Antibody Fv variants against a DUF2171 domain-containing protein from Gluconacetobacter

The site on this Gluconacetobacter DUF2171 domain-containing protein posed a problem of mixed chemistry: aspartates and histidines lay among small nonpolar side chains and glycines. Covering such a surface displaces water from polar groups, which then need new partners.

Target sequence: MIALSDIHAGMSVVGADGHPVGKVRSVEGATRLLLEDTPTDGDTHYLPTSHIVKITDQVHLDCPAATACTLFDQDLPAGENTT

Starting Fv: VH: EVQLVQSGAEVKKPGASVKVSCKASGYSFISSSWHWVRQAPGQGLEWIGYIFPKYSDTTYRRKFQGRVTMTADTSTSTVYMELSSLRSEDTAVYYCARTNLLEEDAFAFAYWGQGTLVTVSS VL: DVQVTQSPSSLSASVGDRVTITCRSSQSHKWWEDLNWLSWYLHKPGKAPQLLIYEASNRASGVPDRFSGSGSGTDFTLTISSLQPEDFATYYCQQSSMQSWTFGQGTKVEIK

All structures and binding outcomes were predicted from a computer model of the interface, and none was measured. Each step mutated the template, meaning the best design so far, and was compared with it. Numbering is sequential along each chain. Antibody residues are marked heavy or light, and unmarked residues belong to the target.

1. Heavy Y55G and heavy F107L lowered predicted affinity, and the starting design remained the template. The mutations removed aromatic rings from CDR-H2 and CDR-H3. Neither design could be placed reliably on the target, so contacts offered no explanation.

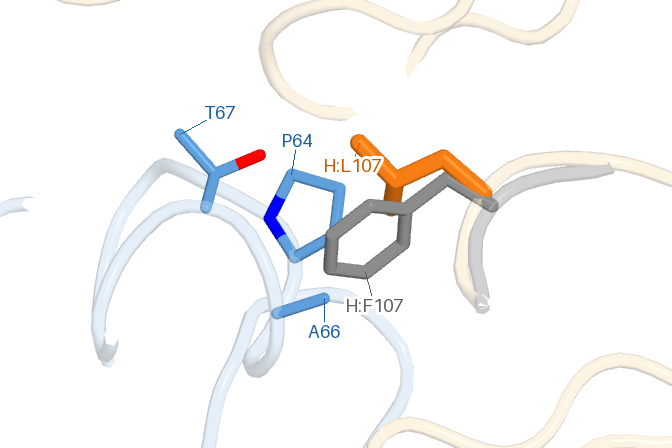
Heavy F107L with target Pro64, Ala66 and Thr67, the old binder overlaid on the new pose (old side chain gray, new orange, target residues blue). These views use one predicted model apiece and draw its polar contacts as dashes; some don't hold up in repeat predictions, and the text doesn't count them.

2. With heavy D57H and light W31Y, computed binding went up, and the variant became the template. A credible pose emerged, with heavy His57 against Pro64 and light Tyr31 grazing Lys23 and Asp37. Removing a carboxylate near an acidic surface may have helped, although neither mutation was tested alone.

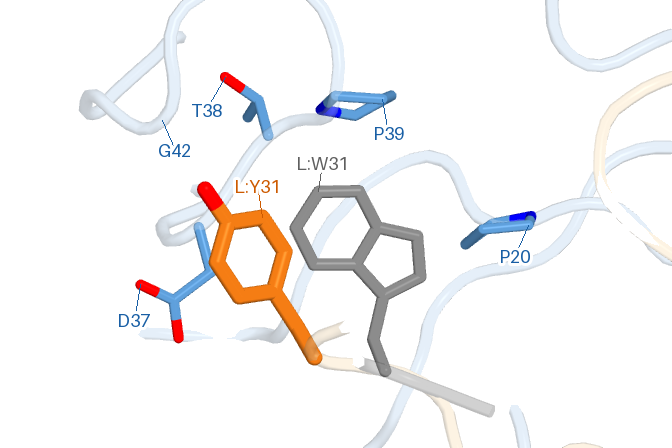
Light W31Y with target Pro20, Asp37 and Pro39.

3. Heavy F107Y and light Q99D improved the modelled interface and were carried forward. Heavy Tyr107 kept the ring's packing on Ala16, Asp17, Gly18 and His60, reached Val14, and added hydrogen bonds to His60 and the Gly15 backbone, as its hydroxyl would allow. These gains perhaps outweighed a loss in CDR-L3, where light Asp99 lacked the glutamine's main-chain bond to His19.

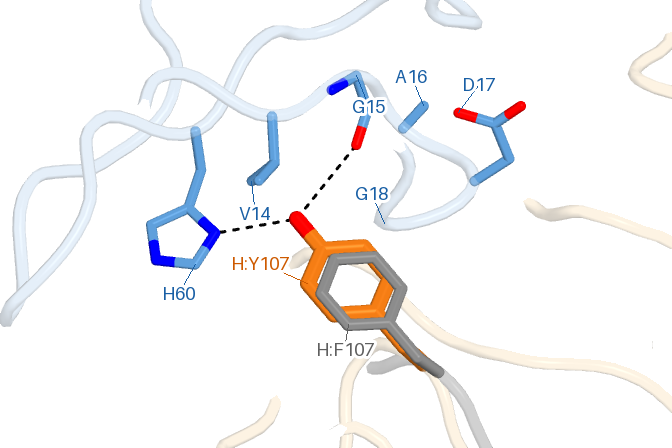
Heavy F107Y with target Val14 through Gly18 and His60.

4. The modelled interaction got weaker with light Y31W and light W37Y, and the template stood. Light Trp31 spread onto Gly22 and Lys23 but lost the hydrogen bond to the Asp37 backbone. Light Tyr37 bonded to Gln58, giving up the indole's packing and its bond to the Gly18 backbone. Bonds to the target's main chain may have mattered more than added coverage.

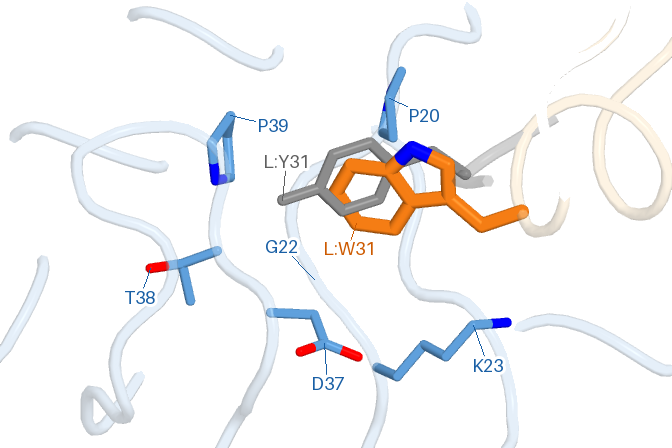
Light Y31W with target Pro20, Gly22, Lys23 and Asp37.

5. Heavy F52M and light M98N sharply decreased predicted affinity and were dropped. Heavy Met52 still met Ala16 and Pro64 and added Cys63, while light Asn98 preserved a main-chain bond to His19. These contacts explained little, but nearby heavy Tyr50 lost its bond to Asp17, suggesting that the rigid phenyl ring had supported its neighbours.

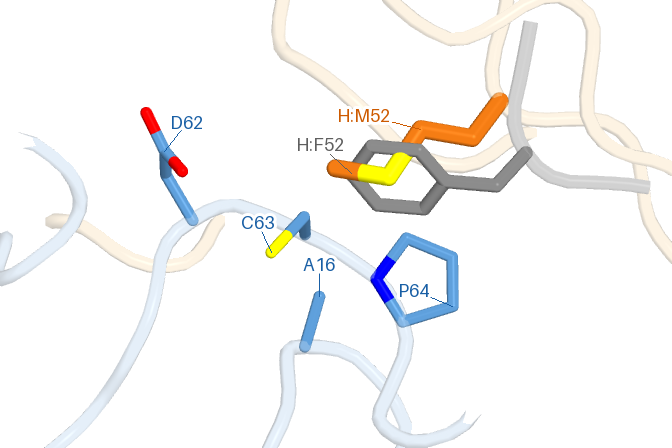
Heavy F52M with target Ala16, Cys63 and Pro64.

6. Computed binding went down steeply with heavy H57D and light W37Y, and neither was kept. In the template, heavy His57 had rested on Pro64 and light Trp37 on Val14, Gly18 and Gln58. The variant had no dependable pose, so repulsion of the restored aspartate remained conjecture.

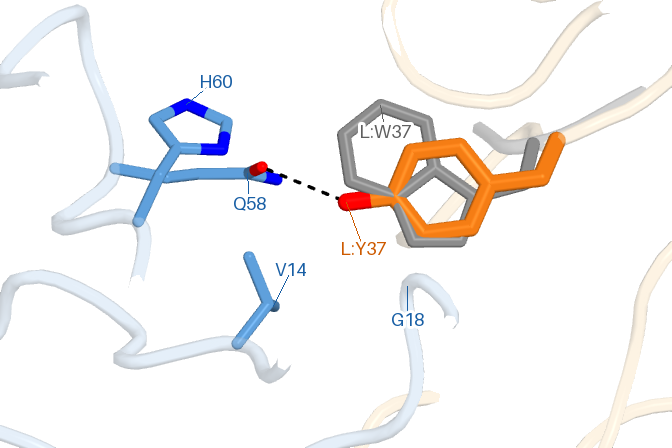
Light W37Y with target Val14, Gly18, Gln58 and His60.

7. Heavy H57L with light Y31W made the modelled interaction much weaker, leaving the template unchanged. Heavy Leu57 retained Pro64, and light Trp31 widened its packing while still bonding to the Asp37 backbone. Light Leu35 lost Pro20, but the contacts did not account for so large a decline.

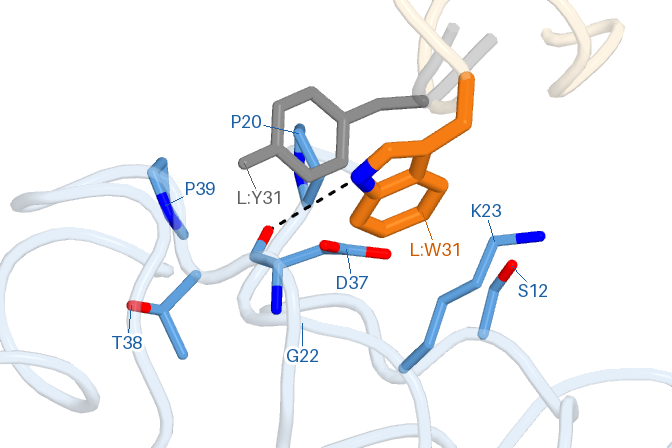
Light Y31W with target Ser12, Pro20, Lys23 and Asp37.

8. The modelled interface deteriorated with heavy A106P and heavy Y107R, which were discarded. Heavy Pro106 met Ala16 and Asp17, whereas the alanine had only brushed target Lys54. Heavy Arg107 bonded to the Asp17 backbone in place of Gly15 and His60. The pose shifted and heavy Tyr50 lost its Asp17 bond, suggesting that positive charge could not replace the ring's fit.

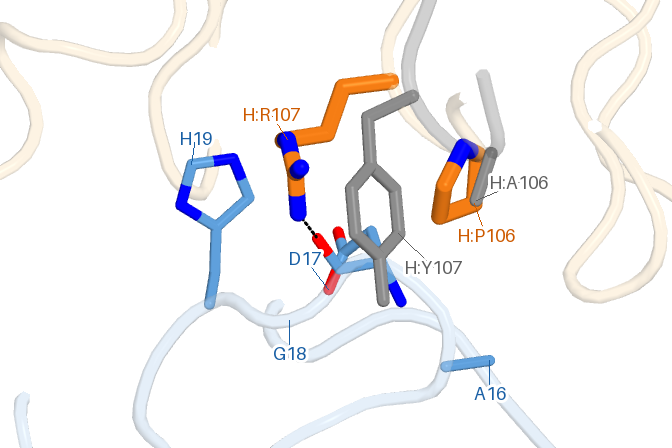
Heavy Y107R and A106P with target Ala16 through His19, the old binder overlaid on the new pose.

9. Predicted affinity decreased greatly with heavy Y50F and heavy F52L, so the template was retained. The mutations removed the hydroxyl that had bonded to Asp17 and the ring that had lain against Ala16 and Pro64, respectively. No reliable pose remained, and either loss could have been responsible.

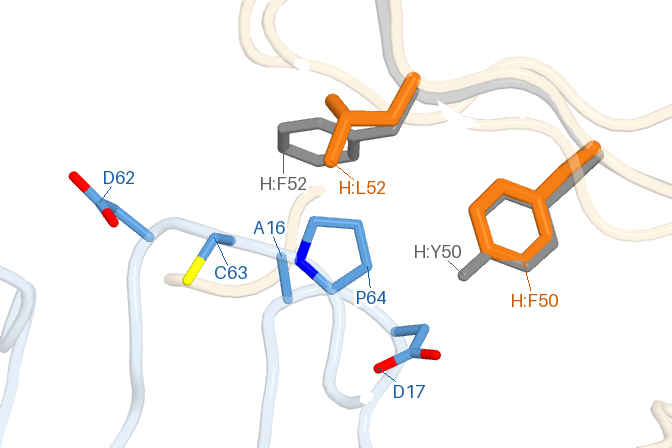
Heavy F52L and Y50F with target Ala16, Asp17 and Pro64, the variant overlaid on the earlier pose.

10. Light Y31W and light L35F sent computed binding far down and were set aside. Light Phe35 kept the leucine's partners, Val14, Pro20 and Gln58, and added Ser12. Light Trp31 covered more surface but lacked the bond to the Asp37 backbone. The larger side chains may have crowded CDR-L1.

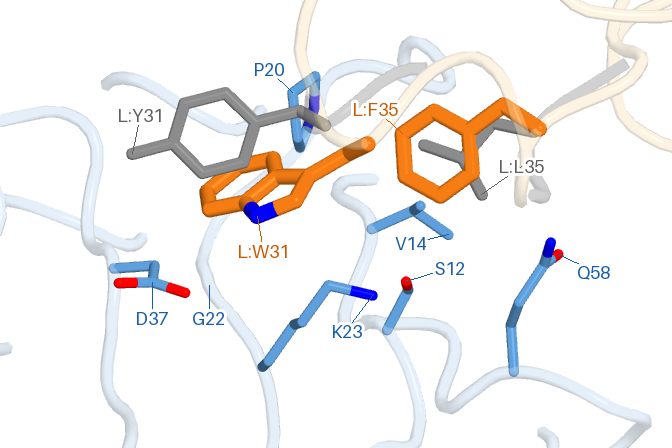
Light Y31W and L35F with target Ser12, Val14, Pro20, Asp37 and Gln58.

11. With heavy F52W and light L35T, the modelled interaction became far weaker, and the template stayed. The variant could not be positioned with confidence. An indole was possibly too bulky beside Ala16 and Pro64, or threonine too small and polar for Val14 and Pro20.

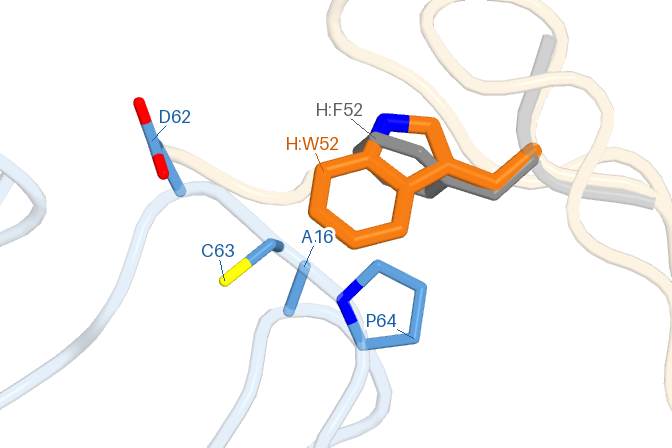
Heavy F52W with target Ala16, Cys63 and Pro64, the variant overlaid on the earlier pose.

12. Heavy L101V and light D99Y greatly increased predicted affinity, giving a new template. The shorter heavy Val101 exchanged Asp62 for Val53 and His60, keeping Ala16 and its main-chain bond to target Lys54. Where the aspartate had scarcely reached His19, light Tyr99 lay against His19 and Pro20 and bonded to the Pro20 backbone. Light Tyr31 also gained bonds to Lys23 and Asp37, though some packing on Val14 and Pro20 was lost elsewhere. A better nonpolar fit at either mutated position could have contributed.

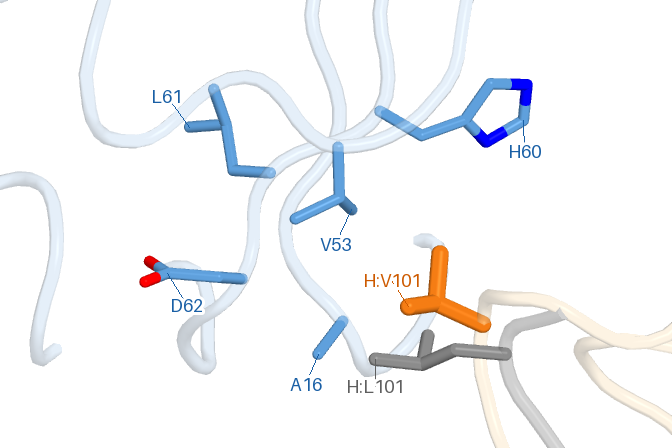
Heavy L101V with target Ala16, Val53, His60 and Asp62.

13. Computed binding went down with heavy Y55F and light S100F, and both were dropped. Heavy Phe55 kept Cys63 and Thr67 but lost the tyrosine's bond to Asp62, and the salt bridge from heavy Lys54 to that aspartate also disappeared. Light position 100 only skimmed His19 before and after, making the missing tyrosine hydroxyl the likelier cause.

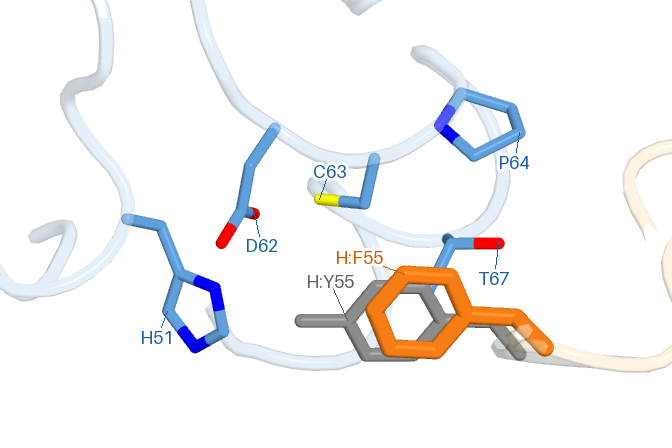
Heavy Y55F with target Asp62, Cys63 and Thr67.

14. Light Y31W and light S96R caused the modelled interface to deteriorate severely and were not adopted. Light Trp31 made only glancing contact with Lys23 and Asp37, to which the tyrosine had bonded. Light Arg96 touched Gly18 but lost the serine's main-chain bond to His19. Light Asp34 also lost bonds to Ser12 and Gln58, consistent with added bulk disturbing a polar network.

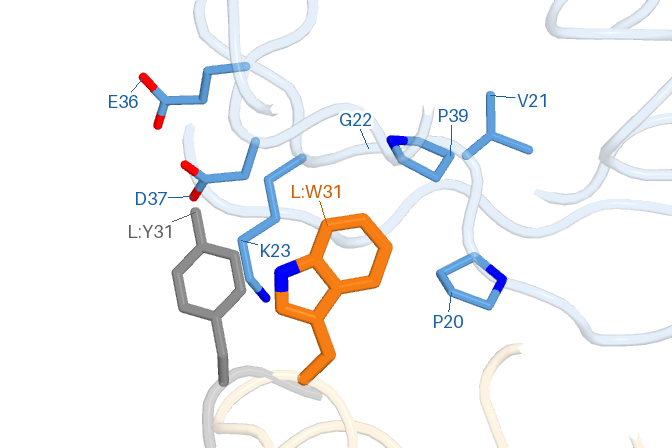
Light Y31W with target Lys23, Asp37 and Pro39.

15. Predicted affinity fell sharply with heavy F52Y and heavy E103P, and the template held. Heavy Tyr52 left Ala16 and bonded to the Asp62 backbone. Heavy Pro103 lost the glutamate's main-chain bond to target Lys54, plausibly because proline has no amide hydrogen. The pose moved, with heavy Tyr50 switching from Asp17 to Thr67.

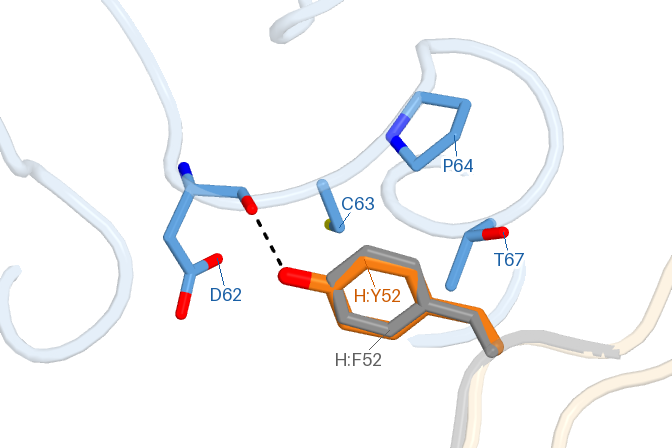
Heavy F52Y with target Asp62, Pro64 and Thr67, the old binder overlaid on the new pose.

16. Light W32M and light W37Y greatly weakened the modelled interaction and were discarded. Light Trp32 had covered Ser12, Pro20, Gly22 and Lys23, whereas methionine found no lasting partner. Light Tyr37 again bonded to Gln58 instead of the Gly18 backbone. Broad indoles probably suited these glycine-containing stretches better.

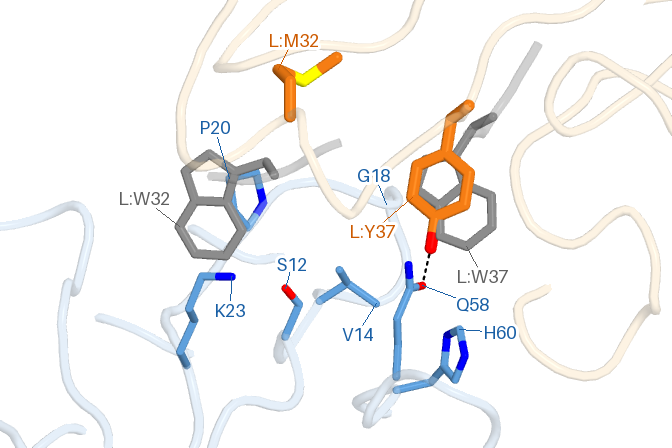
Light W37Y and W32M with target Ser12, Gly18, Pro20, Lys23 and Gln58.

The best design came from step 12 and differed from the start by heavy D57H, L101V and F107Y and light W31Y and Q99Y. Its interface was confidently modelled, and its predicted affinity was far above that of the start.

Final Fv: VH: EVQLVQSGAEVKKPGASVKVSCKASGYSFISSSWHWVRQAPGQGLEWIGYIFPKYSHTTYRRKFQGRVTMTADTSTSTVYMELSSLRSEDTAVYYCARTNVLEEDAYAFAYWGQGTLVTVSS VL: DVQVTQSPSSLSASVGDRVTITCRSSQSHKYWEDLNWLSWYLHKPGKAPQLLIYEASNRASGVPDRFSGSGSGTDFTLTISSLQPEDFATYYCQQSSMYSWTFGQGTKVEIK

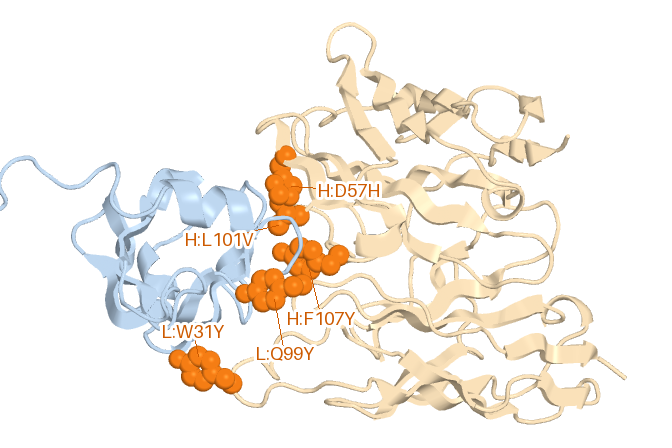
The final complex, with the target pale blue, the binder pale orange and side chains differing from the start as orange spheres.

Because mutations came in pairs, individual preferences remained inferences. Overall, the predictions favored aromatic side chains that both packed and formed hydrogen bonds. On the heavy chain, this meant tyrosines at 50 for Asp17, at 55 for Asp62, and at 107 for His60 and the Gly15 backbone. Heavy Lys54 supplied a countercharge to Asp62, heavy Phe52 and heavy His57 covered Pro64, and compact heavy Val101 fitted against Val53 while the CDR-H3 backbone bonded to target Lys54.

On the light chain, the predictions favored tyrosines at 31 for Lys23 and Asp37 and at 99 for His19 and Pro20, tryptophans at 32 and 37 over Gly22 and Gly18, and leucine at 35 against Val14. Light Asp34 paired with Lys23, and small light Ser96 bonded through its backbone to His19. The predictions disfavored variants that removed the tyrosine hydroxyls facing aspartates, replaced heavy Phe52 or the light-chain tryptophans at 32 and 37, put proline in CDR-H3, or placed tryptophan at light 31, even where it touched more of the target.